Researcher: The target is a putative zinc ribbon domain-containing protein: MDQTTKQMCESCGMPTDDKTSSKFDTRYCIYCQDQNTRVLKSKKEVREGSIQAAMRLMNKSRKEAEKMADEMMSKLPRWQTQKRIS

The starting nanobody, numbered sequentially along its chain, is: EVQLVESGGGLVQPGGSLTLSCAASGFTSGFYGDAWYRQAPGKKRELVAGIMFLDVTGYMDSVKGRFTISRDNAKNSVYLQMNSLRAEDTAVYYCARILYHIHDVDNYKISWGQGTLVTVSS

Predicted complex (target, then binder):
Amino acid sequence: MDQTTKQMCESCGMPTDDKTSSKFDTRYCIYCQDQNTRVLKSKKEVREGSIQAAMRLMNKSRKEAEKMADEMMSKLPRWQTQKRIS
Amino acid sequence: EVQLVESGGGLVQPGGSLTLSCAASGFTSGFYGDAWYRQAPGKKRELVAGIMFLDVTGYMDSVKGRFTISRDNAKNSVYLQMNSLRAEDTAVYYCARILYHIHDVDNYKISWGQGTLVTVSS
């Protein structure tokens, strides 16, 4: 099976394509980087969006959704740059 | 523009098992999850199981431990393994693809399959 590497948003983890990648920085999706201001959503905003999606679409309790969001985000490149500060 | 086709429904005795399959065709752009819903006569359509990106899953309480949702991205297919079936599981089961944005969850949209009937009868 050909395993084409899919582009994903380094902030929220969702797959992206030409229509959903930010025109300013293709590491991010158009929902994480505002296409007018170039401002990226904060960690809190991304986390809350992920929580709400899990609660509303997968019938998770908020506590379960928070655990899922934290685990998912810990694996994404945008949120890993904090581990090395000197 | 995604089309979803369910298969695998049928008649089964209580305690039996069935595997439902959902083949997706067409293109899906953006955030999505896949899910199985069911609707019994006279009742509202209800979420049975869902699977999000990174294969994070969720289940309604009455099916936890008995049903398992899975996805094969290479085949663009979603499955529902149903074990220990009960009469109350009798319903038309629908595959669904849920298009959503984590920054605008109020504007989600659902694409539905045609449904497959599962009848659990002694």

Modeller: Every structure and outcome here is computed, and none comes from a measurement.

Researcher: Does the swap Tyr32→Arg in CDR1 improve the binder's affinity for the target?

Modeller: No, predicted affinity is steady. The tyrosine only grazes target Met14, and arginine finds no lasting partner. Binder Phe53 trades target Met14 for Leu76, and binder Met52 picks up target Met72, with no net benefit. The starting design remains the running best.

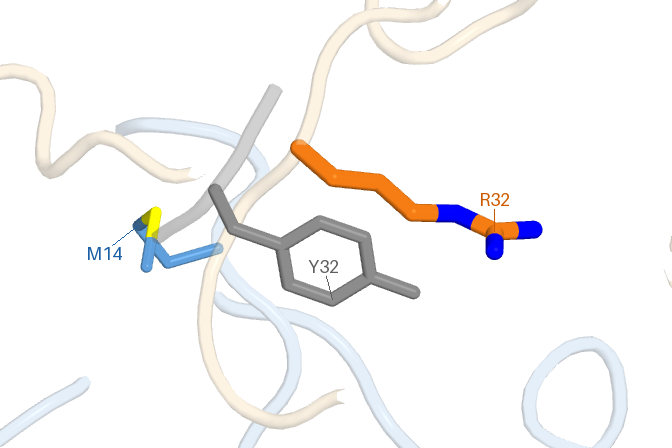
Tyr32→Arg beside target Met14, with the old side chain gray, the new one orange and target residues blue. Here and below, any dashes link polar atoms that lie close in one sampled model; the text counts only contacts that most of the models share.

Researcher: If we make Ile51→Tyr in CDR2, do we lose affinity?

Modeller: No, affinity is predicted to hold. Both side chains only brush target Met58, so the larger ring seems to add little. Binder Val105 loses its contact with target Arg56, and the swap is not carried forward.

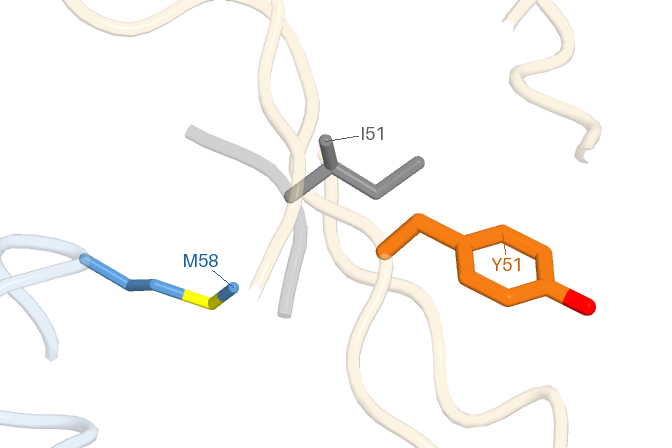
Ile51→Tyr with target Met58.

Researcher: Rate His101→Leu in CDR3: helps, hurts, or neutral?

Modeller: Neutral, as modelled. Histidine lies against target Tyr31 and hydrogen-bonds to it, while leucine holds no stable contact. The binder shifts, losing some contacts and making others, such as its Tyr32 with target Met14. These may offset each other, and histidine stays.

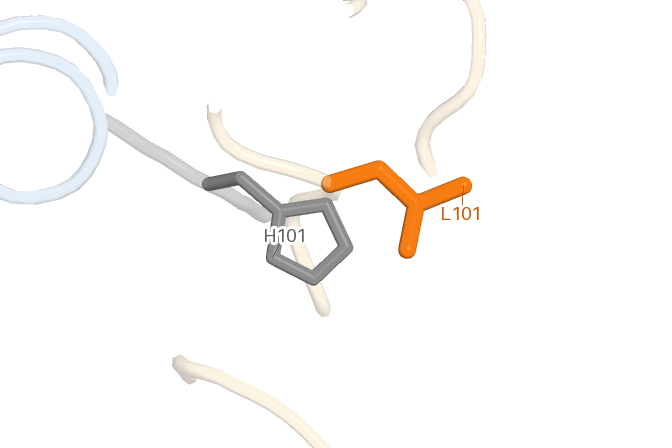
His101→Leu, with the old binder overlaid on the new pose.

Researcher: Can you tell me whether Tyr59→Leu in CDR2 improves affinity?

Modeller: No, computed affinity is about the same. The tyrosine has no regular partner on the target, and leucine only just reaches target Lys60, so there seems little to lose or gain. The running best is unchanged.

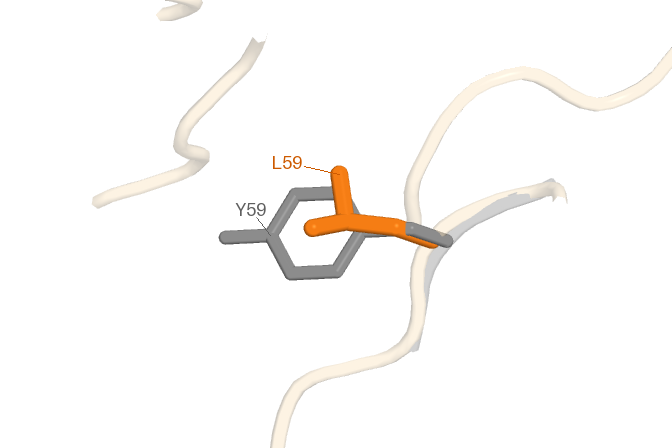
Tyr59→Leu, with the old binder superposed on the new pose.

Researcher: Do we lose affinity with Phe53→Glu in CDR2?

Modeller: No, it is expected to hold. Glutamate rests against target Gly13, Met14 and Met72, just as phenylalanine does. That suggests these contacts do not need an aromatic ring, but the candidate offers no advantage and is set aside.

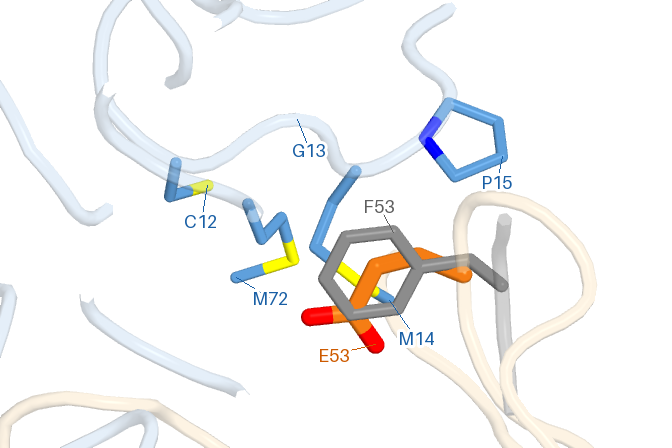
Phe53→Glu among target Cys12, Gly13, Met14, Pro15 and Met72.

Researcher: How does Ser29→His in CDR1 rate: helpful, harmful or neutral?

Modeller: Neutral in the predictions. Serine's hydrogen bond to target Asp17 gives way to a glancing contact, and binder Lys64 comes near the similarly charged target Lys60. The bond to Asp17 appears dispensable, though serine stays.

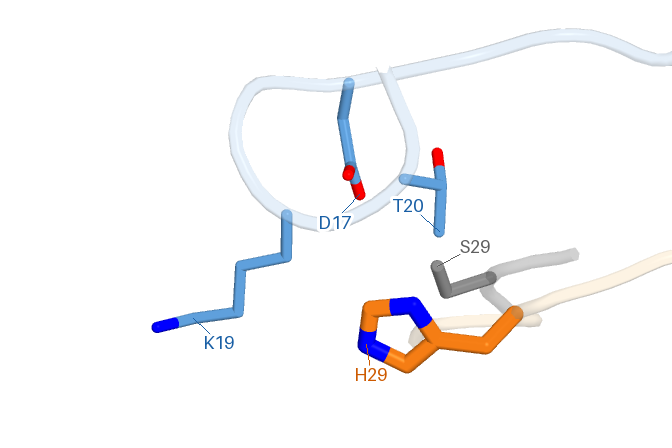
Ser29→His near target Asp17, Lys19 and Thr20.

Researcher: Does Tyr108→Phe in CDR3 raise affinity?

Modeller: No, modelled affinity is level. Without its hydroxyl, the ring lies against target Arg56 instead of Leu57, while binder Val105 lets go of that arginine. This looks like an even exchange, and tyrosine is retained.

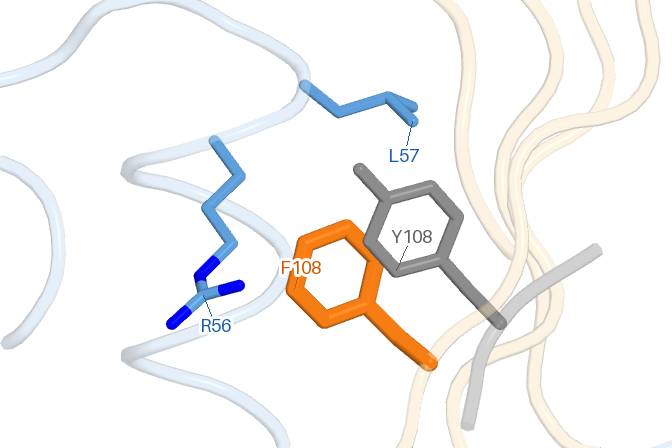
Tyr108→Phe with target Arg56 and Leu57.

Researcher: If we make His101→Asp in CDR3, does affinity fall?

Modeller: No, predicted affinity is kept. Aspartate gives up histidine's hydrogen bond and packing with target Tyr31, and binder Phe53 comes away from target Met14. The contacts do not explain why these losses cost nothing. The starting design is still the running best.

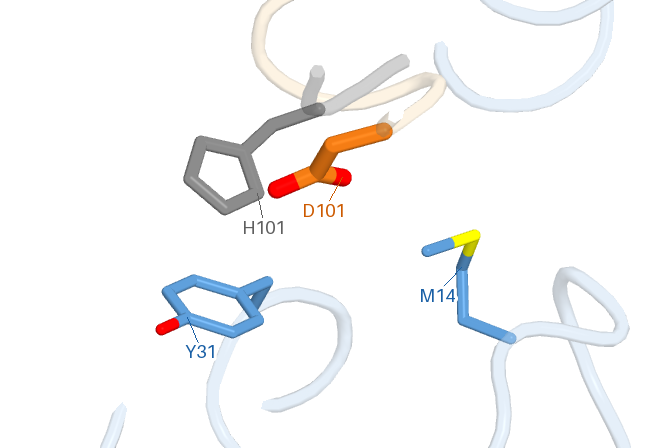
His101→Asp with target Met14 and Tyr31.

Researcher: Rate Gly58→Ser in CDR2: helps, hurts, or neutral?

Modeller: Neutral, by computation. Glycine skims target Met58 and Lys60, and serine adds only a faint touch on target Met68. There seems to be room for a small side chain but no reward for it, so glycine stays.

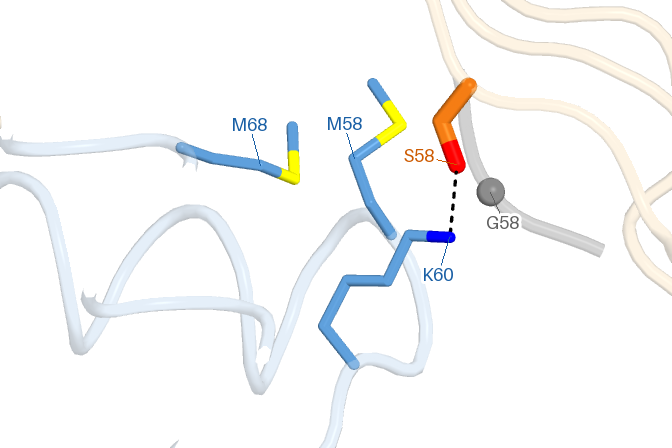
Gly58→Ser near target Met58, Lys60 and Met68.

Researcher: Would His101→Asn in CDR3 improve affinity?

Modeller: Yes, predicted affinity improves greatly, and this candidate becomes the running best. Asparagine only brushes target Tyr31, where histidine packs and hydrogen-bonds, and binder Val105 loses target Arg56. Those contacts do not account for the gain. Since leucine and aspartate bring no benefit, removing histidine is not enough; a small, uncharged polar group may be what suits this spot.

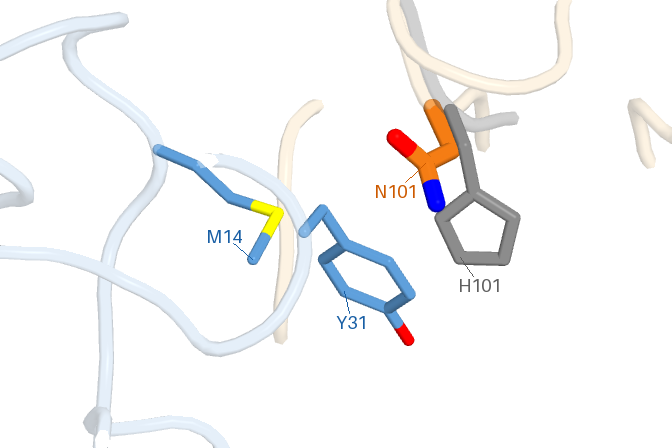
His101→Asn with target Met14 and Tyr31.

Researcher: If we add Phe53→Gln in CDR2, do we lose affinity?

Modeller: No, we are predicted to gain it. In the running best, phenylalanine sits against target Met72, whereas glutamine lightly touches that residue and target Gly13. Binder Met52 also loses target Ala54, so added packing is not the explanation. A flexible amide may suit the nearby target backbone better than a ring does. Glutamate gives no such gain, though it is compared in the starting design. Gln53 joins Asn101 in the running best.

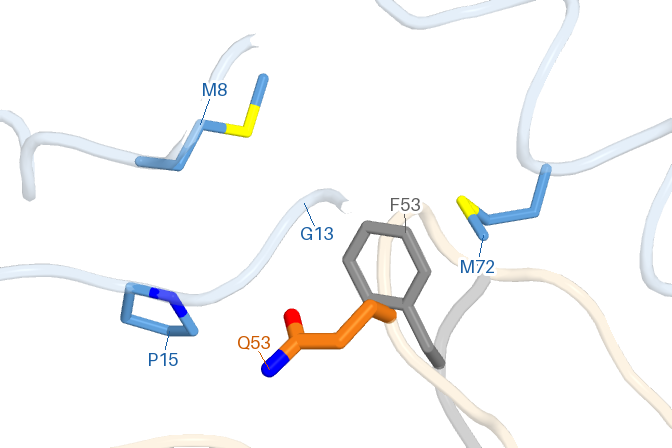
Phe53→Gln among target Met8, Gly13, Pro15 and Met72.

Researcher: Does Asn101→Phe in CDR3 help, hurt or make no difference?

Modeller: It hurts badly in the predictions. Phenylalanine presses against target Tyr31, which asparagine only brushes, but the binder shifts. Its Tyr59 loses a backbone hydrogen bond to target Lys60, and its Tyr100 leaves target Leu57. New contacts, including a backbone bond from binder Val105 to target Arg56, apparently cannot compensate. The ring may be too bulky, and Asn101 stays.

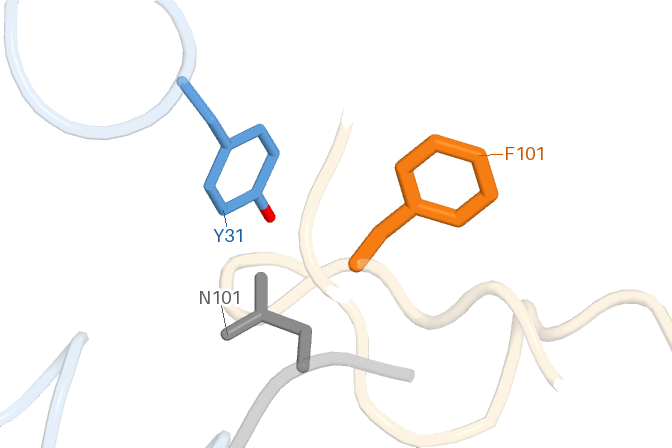
Asn101→Phe beside target Tyr31, with the old binder overlaid on the new pose.

Researcher: Does Met52→Thr in CDR2 improve affinity?

Modeller: No, computed affinity drops sharply. Methionine nestles against target Ala53 and Met58, while threonine merely grazes target Met68. The short, branched side chain probably cannot reach that hydrophobic patch. Binder Lys64 no longer sits near the like charge of target Lys60, but any relief is insufficient, and Met52 stays.

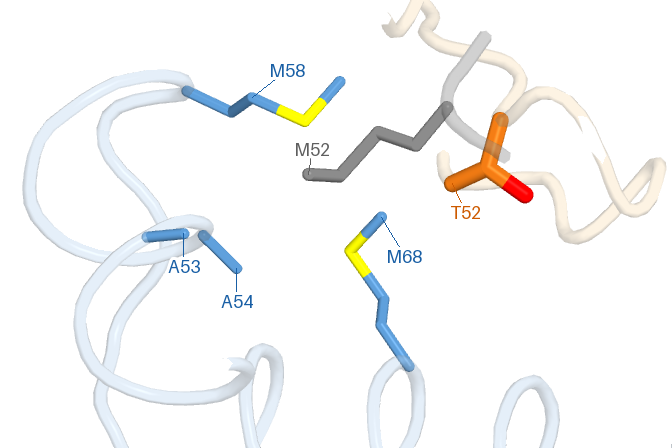
Met52→Thr with target Ala53, Ala54, Met58 and Met68.

Researcher: Does Phe31→Asn in CDR1 cost us affinity?

Modeller: No, modelled affinity rises. Phenylalanine leans on target Met14, and asparagine only skims target Cys12 and Met14, but the neighbours gain. Binder Phe27 now meets target Pro15, and binder Ser29 hydrogen-bonds to target Thr20 and the Pro15 backbone. Removing the ring plausibly lets the loop settle, outweighing a lost hydrogen bond from binder His103 to target Lys41. The running best now carries Asn31, Gln53 and Asn101.

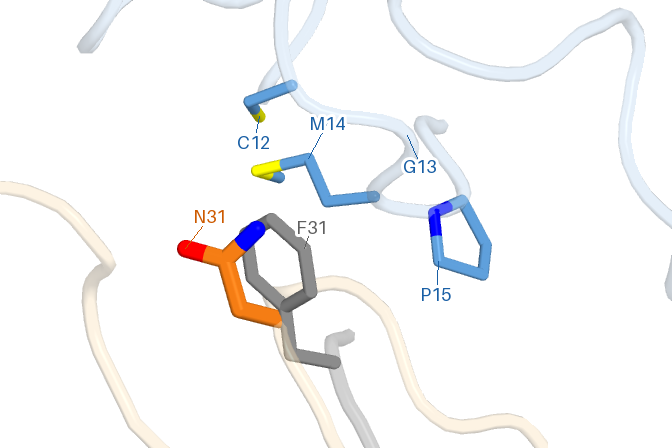
Phe31→Asn alongside target Cys12, Gly13, Met14 and Pro15.

Researcher: Rate Tyr100→Phe in CDR3: helps, hurts, or neutral?

Modeller: Hurts, by a large predicted margin. The ring keeps target Ala53 and Leu57 and adds Gln52 and Arg56. However, the binder repositions, and its Phe27 and Ser29 lose their hold on the target around Pro15 and Thr20. The hydroxyl may help set an orientation that lets CDR1 engage, so tyrosine is kept.

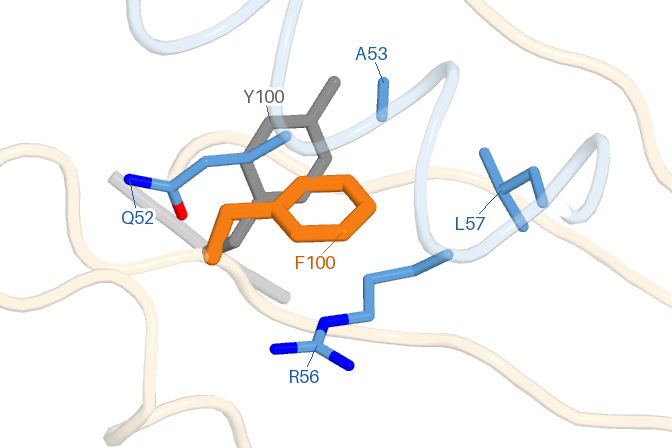
Tyr100→Phe with target Gln52, Ala53, Arg56 and Leu57, the old binder overlaid on the new pose.

Researcher: Can Gly30→Met in CDR1 improve affinity?

Modeller: No, predicted affinity drops steeply. Glycine makes a backbone-to-backbone hydrogen bond with target Pro15, which methionine hardly touches. Binder Phe27 also leaves that proline, and binder Ser29 loses its hydrogen bonds. Extra packing by binder Asn31 and Met52 does not make up for this. The loop probably needs glycine's small size or backbone freedom, and the swap is dropped.

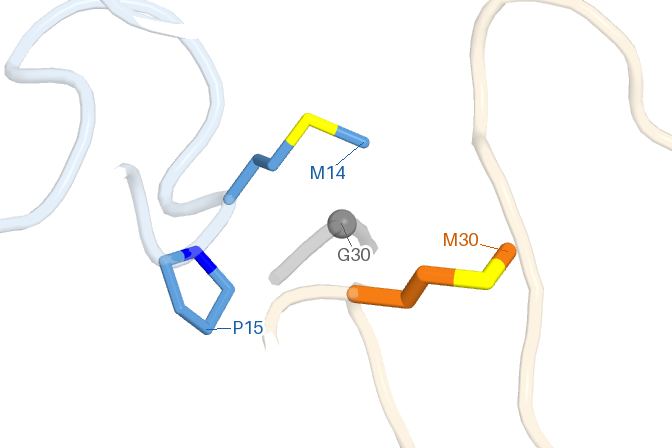
Gly30→Met beside target Met14 and Pro15.

Researcher: If we make Leu54→Tyr in CDR2, do we lose affinity?

Modeller: Yes, it is expected to fall a long way. Leucine fits among target Met8, Met72, Lys75 and Leu76, with a backbone hydrogen bond to Lys75. Tyrosine loses Met8 and that bond, and the binder's Phe27 and Ser29 links to target Pro15 and Thr20 go too, despite new hydrogen bonds from binder Gln53 and His103. The ring seems a poor shape for this site, so leucine stays.

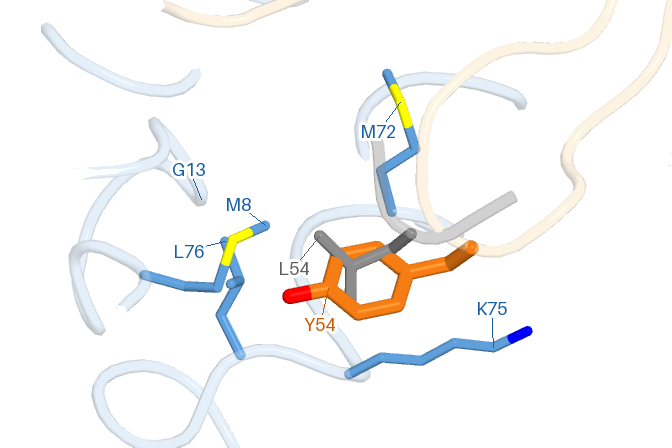
Leu54→Tyr among target Met8, Gly13, Met72, Lys75 and Leu76.

Researcher: Is Gln53→Asn in CDR2 helpful, harmful or neutral?

Modeller: Very harmful, as computed. In the running best, glutamine hydrogen-bonds to the backbone of target Cys12 and rests on Gly13. Asparagine, one carbon shorter, bonds to the Gly13 backbone instead. Binder Asn31 gains packing, but Phe27 and Ser29 lose their links to target Pro15 and Thr20, and binder Asp61 nears the like charge of target Glu64. The amide's reach appears to matter, and glutamine is retained.

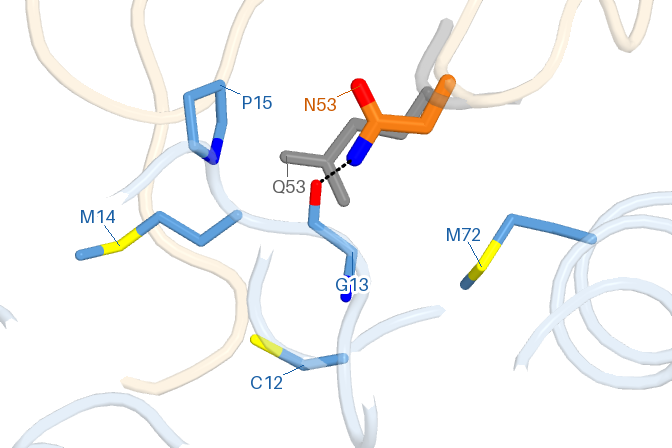
Gln53→Asn with target Cys12, Gly13, Met14, Pro15 and Met72.

Researcher: Does Phe27→Pro in CDR1 improve affinity?

Modeller: No, modelled affinity is far lower. Phenylalanine covers target Pro15 and Thr16, while proline makes no lasting contact. Binder Ser29 and Gly30 also lose their hydrogen bonds to the target, although Asn31 packs more closely. Both the missing aromatic ring and proline's constrained backbone could contribute. The running best stands.

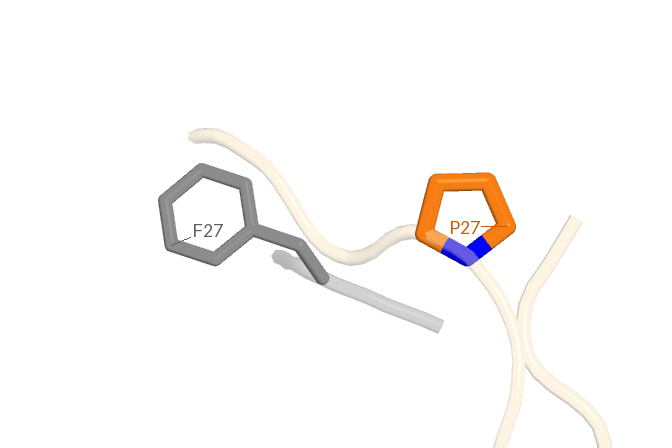
Phe27→Pro, with the old binder superposed on the new pose.

Researcher: Which candidate is best overall?

Modeller: The one combining His101→Asn, Phe53→Gln and Phe31→Asn. It ranks far above the start, and its interface is predicted with confidence: EVQLVESGGGLVQPGGSLTLSCAASGFTSGNYGDAWYRQAPGKKRELVAGIMQLDVTGYMDSVKGRFTISRDNAKNSVYLQMNSLRAEDTAVYYCARILYNIHDVDNYKISWGQGTLVTVSS

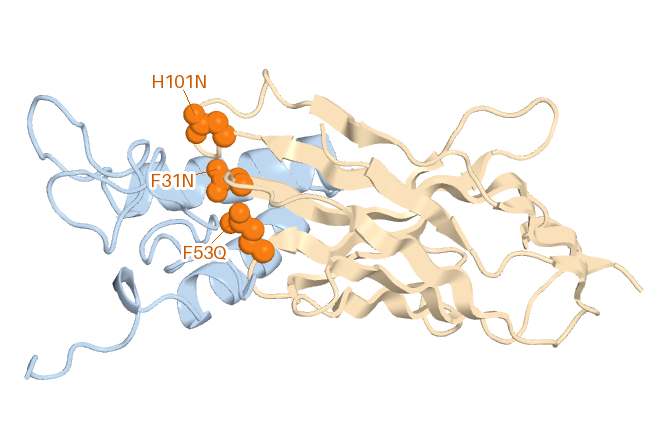
The whole final complex, with the target pale blue, the binder pale orange and the side chains that differ from the start as orange spheres.

Researcher: What does this target want from a binder?

Modeller: The predictions favor hydrophobic side chains against its helices. These include a long one like binder Met52 on target Ala53 and Met58, binder Leu54 among target Met8, Met72 and Leu76, and binder Tyr100, hydroxyl included, on target Ala53 and Leu57. The binder's Leu47, Val56, Ile98, Ile102, His103 and Val105 add packing, and its Asp106 forms a salt bridge with target Arg56, though no swap tests these.

Along the target's loops, they favor uncharged amides: asparagine at binder positions 31 and 101, and the longer glutamine at 53. They also favor a CDR1 that lies against target Pro15, using Phe27's ring and hydrogen bonds from Ser29 and Gly30.

They argue against bulk at binder position 30, tyrosine at 54, phenylalanine at 100 or 101, shortening at 52 or 53, and proline at 27. The swaps at binder positions 32, 51, 58, 59 and 108 make little difference to the starting design. Extra contact at a single side chain is a poor guide here, because the favored candidates appear to be those that let the rest of the interface stay seated.